An exposed valine on one helix of arsenate reductase from Alcaligenaceae lay in the middle of the site, flanked by leucines and charged side chains. The binder was a 124-residue nanobody, numbered here sequentially along its chain. All structures and binding effects described below were computed, and none was measured.

Target sequence, possibly one domain of the enzyme: MLEVFLKRHQGKIPRPTIYHNPVCGTSRKVLQILRDYGTDPIVVEYLRDTPSRHTLAGLLAQAGLTPREAIRSKEELYKVLGLDAPEITDEQLLDAMAENAILINRPFVSTQAGTRLCRPAEVVFEIL

Starting nanobody: QVQLVESGGGLVQPGGSLRLSCAASGFTLSDYIMGWFRQDPGKEREFVAALNSALGATAYADSVKGRFTISRDNAKNTLYLQMNNPKPEDTAVYYCARGPPAGTGAGVFSWDYWGQGTQVTVSS

A model of the two together, with the target as the first chain:
Amino acid sequence: MLEVFLKRHQGKIPRPTIYHNPVCGTSRKVLQILRDYGTDPIVVEYLRDTPSRHTLAGLLAQAGLTPREAIRSKEELYKVLGLDAPEITDEQLLDAMAENAILINRPFVSTQAGTRLCRPAEVVFEIL
Amino acid sequence: QVQLVESGGGLVQPGGSLRLSCAASGFTLSDYIMGWFRQDPGKEREFVAALNSALGATAYADSVKGRFTISRDNAKNTLYLQMNNPKPEDTAVYYCARGPPAGTGAGVFSWDYWGQGTQVTVSS
Repeated sequence: MLEVFLKRHQGKIPRPTIYHNPVCGTSRKVLQILRDYGTDPIVVEYLRDTPSRHTLAGLLAQAGLTPREAIRSKEELYKVLGLDAPEITDEQLLDAMAENAILINRPFVSTQAGTRLCRPAEVVFEIL
Repeated sequence: QVQLVESGGGLVQPGGSLRLSCAASGFTLSDYIMGWFRQDPGKEREFVAALNSALGATAYADSVKGRFTISRDNAKNTLYLQMNNPKPEDTAVYYCARGPPAGTGAGVFSWDYWGQGTQVTVSS
């Protein structure tokens, strides 16, 4: 009785959202982990469907990250824009990320359990 | 009157090559960070490449790295995008854009002037 009830109410896993870059190996690994877990993730290709500044700020806050921690400093555009200068503020980094989506580190994943920058990919297990 | 005029788009076969040009007027091209973007219908513009002449630095999106080259000719005040080994996913309208001044690390990271775009179609 209880076991049958629990199986019936082992409900649908709510759809996670992944901010995905298909040419990034880590992003592909995380997407595969989400699918192997049995979810049907919402895939946002953020380079072509860029989150608003407001949405991006929310992802950072939920993940407990500053813009300095979340910006992809390995990107060549980071150097081209001079973003490594010590006087650049967190608000300016957030502006730069919102105006230049390639600077957004990836993949961000949101589930009912939380939001993480899944880098390395295994971080995603913290919110499954 | 800042103007950017793209040209050189068209149909190209996979594995071929194409060179896009962006003629700038109303400003000196090398005084600004310059960039190439592309756009599919119904999507936002995607970064392709950028050049900062003052820092001697270039940037490329991972999807085009090793295949596309950004360059300029200061005498012609013209920016180029050399597209080698294009793939069907490179099909898009390509835009030239002017960014912030090249010699500053100051506070503005937006792209303030854009060309009309030139269509590139890579046959499948």

In the starting model, the binder's Ile33, Asn52 and Ala59 gathered around that valine, the target's Val80. CDR3 reached a neighbouring helix through Phe109, Ser110 and Trp111, while charged framework residues met the target's Arg48 and Asp49. Each round made one replacement in the binder and was compared with the baseline, the best design up to that point.

W111N, in CDR3, was predicted to diminish binding sharply. Trp111 had formed a hydrogen bond with the target's Asn100, whereas asparagine found no lasting partner. The binder's Ser110 also lost the target's Glu99, and framework contacts with Arg48 thinned. Asparagine can donate a hydrogen bond too, but it probably lacked the reach and bulk of the indole ring.

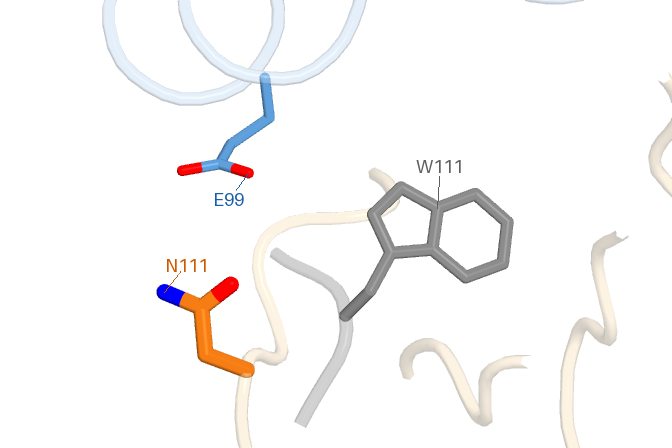
W111N near the target's Glu99, with the old binder laid onto the new pose, the old side chain in gray, the new one in orange and target residues in blue. Dashes in these pictures mark polar contacts in a single prediction; the text counts only contacts that most of the models share.

G105W, also in CDR3, ranked lower. Gly105 had only grazed the target's Ile88, while tryptophan lay against Leu81, Leu83, Ile88 and Ala96. That hydrophobic contact came with losses: the backbone of the binder's Phe109 no longer bonded to the target's Asn100, and the salt bridge from Lys43 to the target's Asp49 disappeared. The large ring may have displaced the loop or removed flexibility it needed.

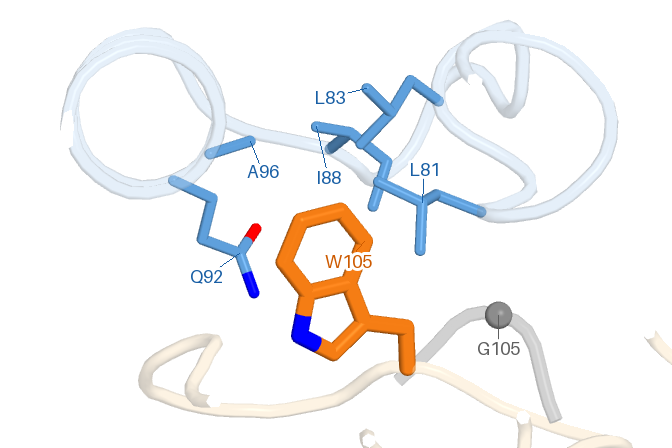
G105W with the target's Leu81, Leu83, Ile88, Gln92 and Ala96.

With A57Y, in CDR2, the modelled interface improved. Alanine had scarcely reached the target's Val80, but tyrosine rested against both Val80 and Lys79. An aromatic ring can cover a valine and the hydrocarbon stem of a lysine while leaving its hydroxyl in water, which plausibly explained the gain. The binder's Glu44 also picked up a hydrogen bond to the target's Thr50. Tyr57 joined the baseline.

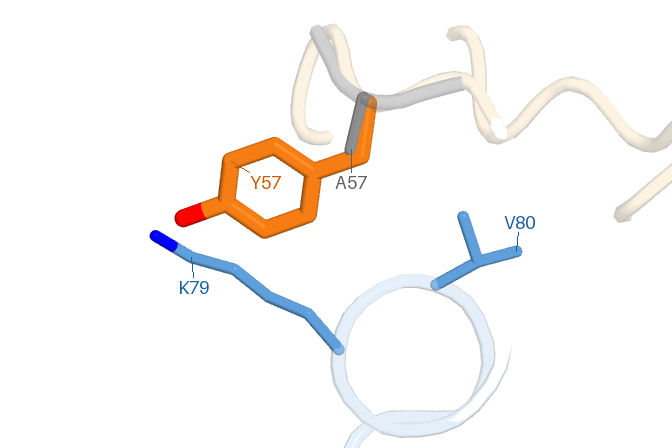
A57Y with the target's Lys79 and Val80.

The CDR3 replacement P100R was expected to reduce affinity. Proline had sat against the target's Leu81, and arginine exchanged this contact for a hydrogen bond to the backbone of the same residue. That bond apparently did not repay the loss of a compact, nonpolar ring that also restrained the loop.

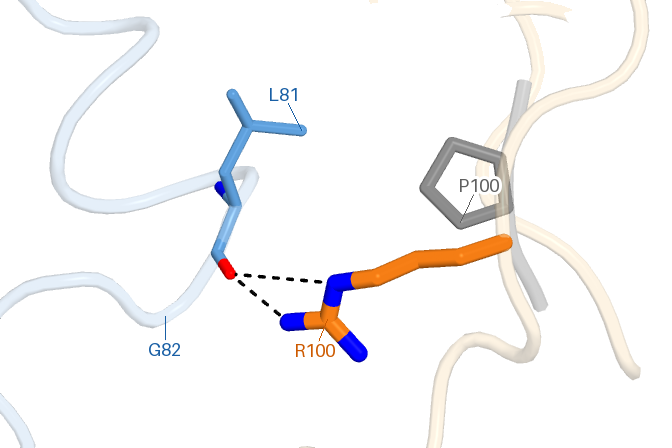
P100R with the target's Leu81 and Gly82.

F109L ranked far lower. In CDR3, Phe109 had spanned the target's Leu83, Gln92 and Ala96, with its backbone hydrogen-bonded to Asn100. Leucine kept Leu83 and Gln92 but lost Ala96 and that bond. A new backbone bond from the binder's Gly107 to Gln92 did not compensate. Hydrophobicity alone seemed insufficient here, perhaps because the broad ring also set the position of the backbone.

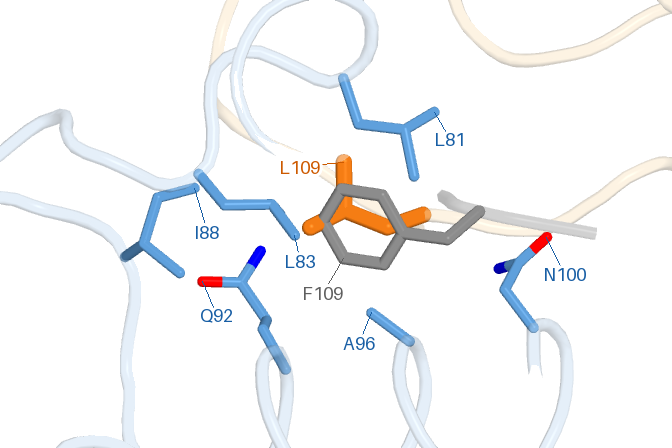
F109L with the target's Leu81, Leu83, Ile88, Gln92, Ala96 and Asn100.

Next door, S110T was predicted to make the nanobody bind more weakly. Serine and threonine both lay against the target's Glu99, so the contacts did not explain the decline.

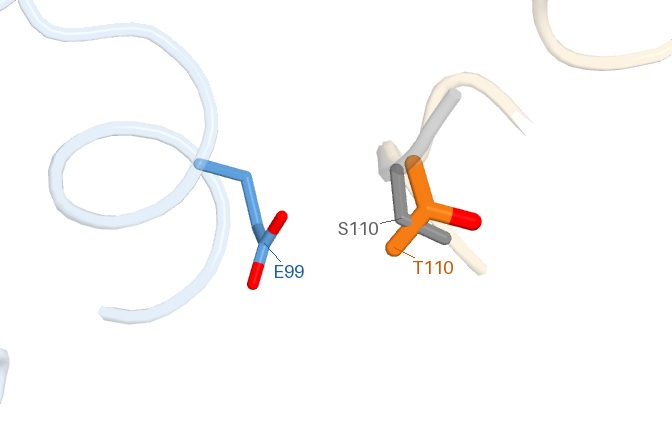
S110T with the target's Glu99.

The modelled interface deteriorated markedly with T58S, in CDR2. Threonine and serine each made only glancing contact with the target's Glu76 and Val80, leaving the size of the effect unexplained. Threonine's branched side chain may have helped support the local backbone in a way serine could not.

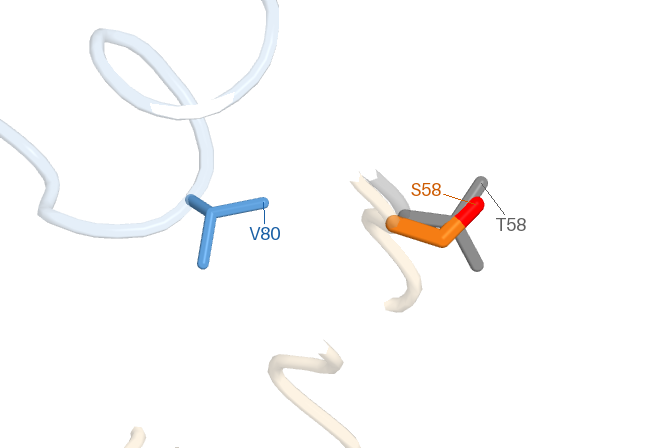
T58S with the target's Val80.

F109Q was predicted to diminish binding. Glutamine retained the phenylalanine's contacts with the target's Leu83 and Ala96, but lost Gln92 and the backbone bond to Asn100. Farther away, the binder's Glu44 lost its hydrogen bonds to the target's Arg48 and Thr50. The penalty was smaller than with leucine, another hint that shape mattered here as well as hydrophobicity.

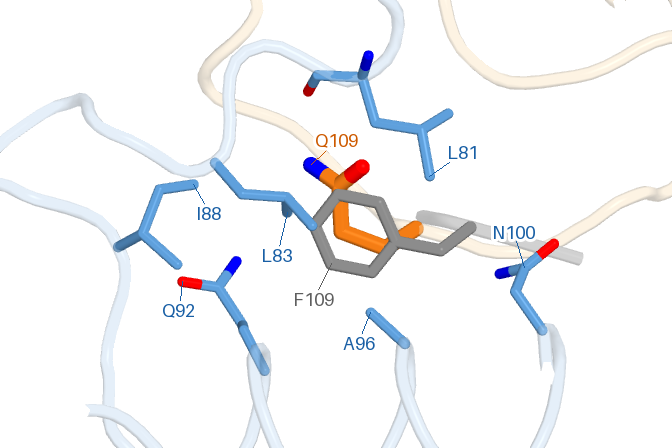
F109Q with the target's Leu81, Leu83, Ile88, Gln92, Ala96 and Asn100.

At the same position, F109P was expected to reduce affinity greatly. Proline likewise touched the target's Leu83 and Ala96 while giving up Gln92 and the bond to Asn100. It has no backbone amide hydrogen to donate and restricts the chain's geometry, either of which could have added to the cost of removing the aromatic ring. The baseline kept Phe109.

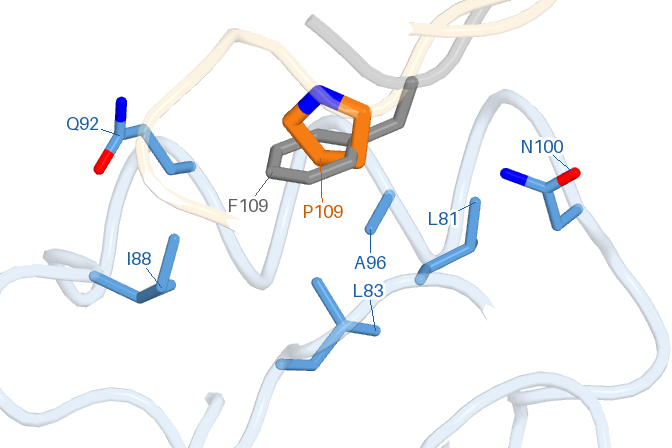
F109P with the target's Leu81, Leu83, Ile88, Gln92, Ala96 and Asn100.

G107R, in CDR3, was predicted to boost binding. Glycine had brushed the target's Gln92, and arginine brushed both Gln92 and Glu87 without forming a steady salt bridge. A loose attraction to this acidic edge of the site was a possible reason, although such light contacts could not establish it. Arg107 was carried forward alongside Tyr57.

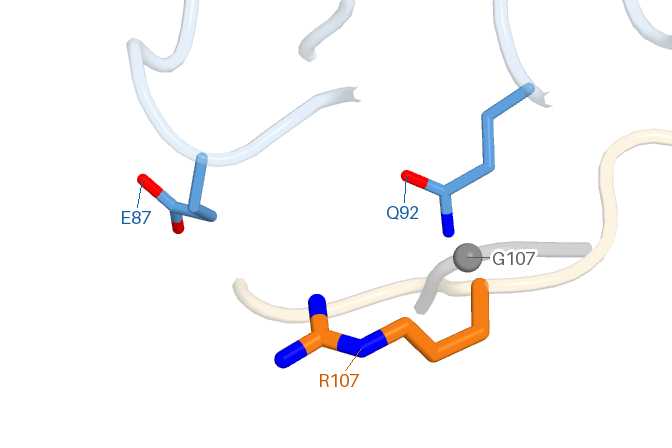
G107R with the target's Glu87 and Gln92.

A50F, at the base of CDR2, ranked far lower. Alanine had sat just within reach of the target's Leu77 and Val80. With phenylalanine, the complex could not be modelled reliably, so its new contacts were unknown. The likeliest reading was that the space beside the helix was too small for a ring, however suitable its chemistry looked.

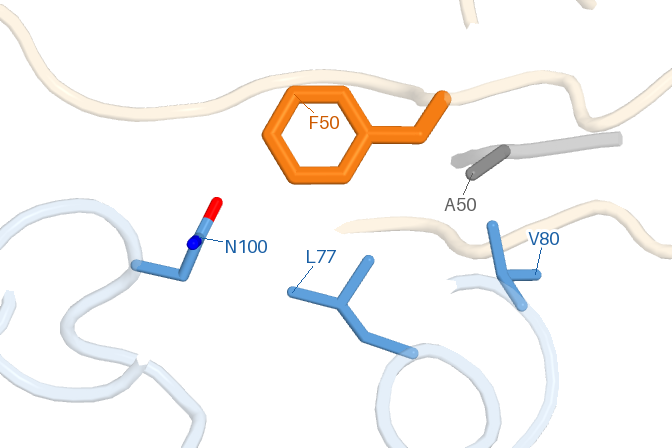
A50F with the target's Leu77, Val80 and Asn100.

With T58H, the nanobody was predicted to bind more tightly. Histidine, like threonine, only skimmed the target's Glu76 and Val80, and the hydrogen bond from the binder's Glu44 to the target's Thr50 was lost. The contacts therefore offered no explanation. Taken with the serine result, this suggested that a side chain with more bulk suited the position, possibly by supporting CDR2. His58 entered the baseline.

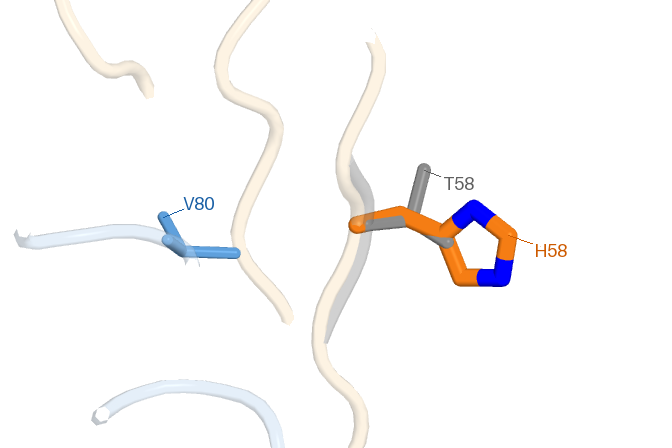
T58H with the target's Val80.

F109L, now made in the baseline containing Arg107 and His58, was predicted to diminish binding steeply. As before, leucine held the target's Leu83 and Gln92 but lost Ala96 and the backbone bond to Asn100, while the backbone of binder residue 107 bonded to Gln92. The preference for phenylalanine thus held in both backgrounds.

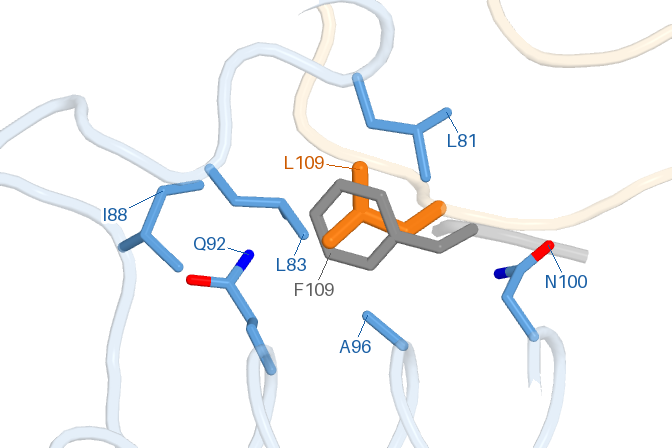
F109L in the later baseline, with the target's Leu81, Leu83, Ile88, Gln92, Ala96 and Asn100.

A59N, in CDR2, was expected to reduce affinity substantially. Alanine had fitted against the target's Glu76 and Leu77, whereas the asparagine variant gave no trustworthy binding arrangement. A larger, polar amide probably could not be accommodated so close to the helix.

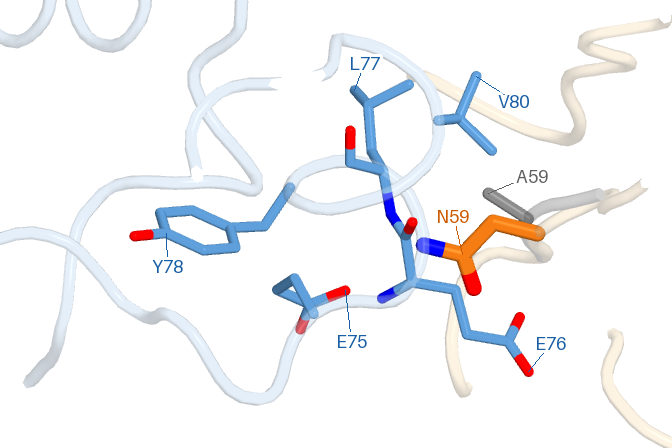
A59N laid onto the earlier design's pose, with the target's Glu75, Glu76, Leu77, Tyr78 and Val80.

I33Q, in CDR1, caused the modelled interface to deteriorate severely. Isoleucine had contacted the target's Val80 and Leu81, but glutamine kept only Leu81. The binder's Pro100 lost its own contact with Leu81 as Phe109 gained one, and the binder's Arg38 came near the like-charged Arg48 of the target. Putting a flexible amide in place of a branched hydrocarbon appeared to unsettle this hydrophobic cluster.

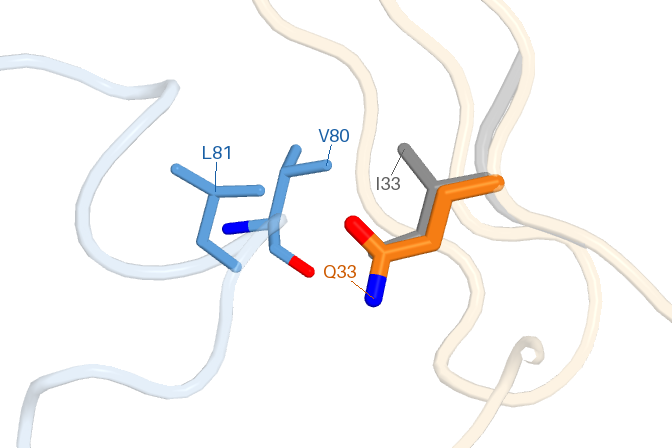
I33Q with the target's Val80 and Leu81.

The best design overall combined A57Y, G107R and T58H. It ranked far higher than the starting nanobody, and its interface was predicted with confidence.

Final nanobody: QVQLVESGGGLVQPGGSLRLSCAASGFTLSDYIMGWFRQDPGKEREFVAALNSALGYHAYADSVKGRFTISRDNAKNTLYLQMNNPKPEDTAVYYCARGPPAGTGARVFSWDYWGQGTQVTVSS

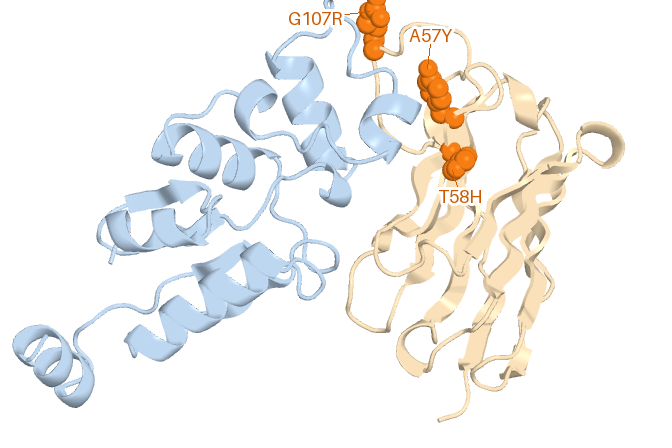
The whole final complex, with the target in pale blue, the binder in pale orange and side chains that differ from the start as orange spheres.

The predictions favored a binder that covered the target's Val80 and Leu81 with nonpolar surface: branched Ile33, compact Pro100 and aromatic Tyr57, which extended the contact to the target's Lys79. In CDR3 they favored Phe109 across the target's Leu83, Gln92 and Ala96, with both its backbone and Trp111 hydrogen-bonded to the target's Asn100. Binder positions 50 and 59, close to the helix, did better with alanine than with the larger residues tried. His58, Arg107 and Ser110 were also preferred, for less certain reasons.

The framework supplied the other part of the modelled interface. The binder's Phe47 lay against the target's Leu77 and Ile102, the backbone of Tyr60 bonded to the target's Glu76, and Asp40 and Lys43 formed salt bridges with the target's Arg48 and Asp49, respectively. None of these binder residues was replaced, so their individual worth remained untested.

The predictions argued against adding bulk at binder positions 50, 59 or 105, shrinking the aromatic residues at 109 and 111, and putting polar side chains at 33 or 100. Extra contact with this target was favored where it left the existing hydrophobic cluster and the bonds to its Asn100 intact.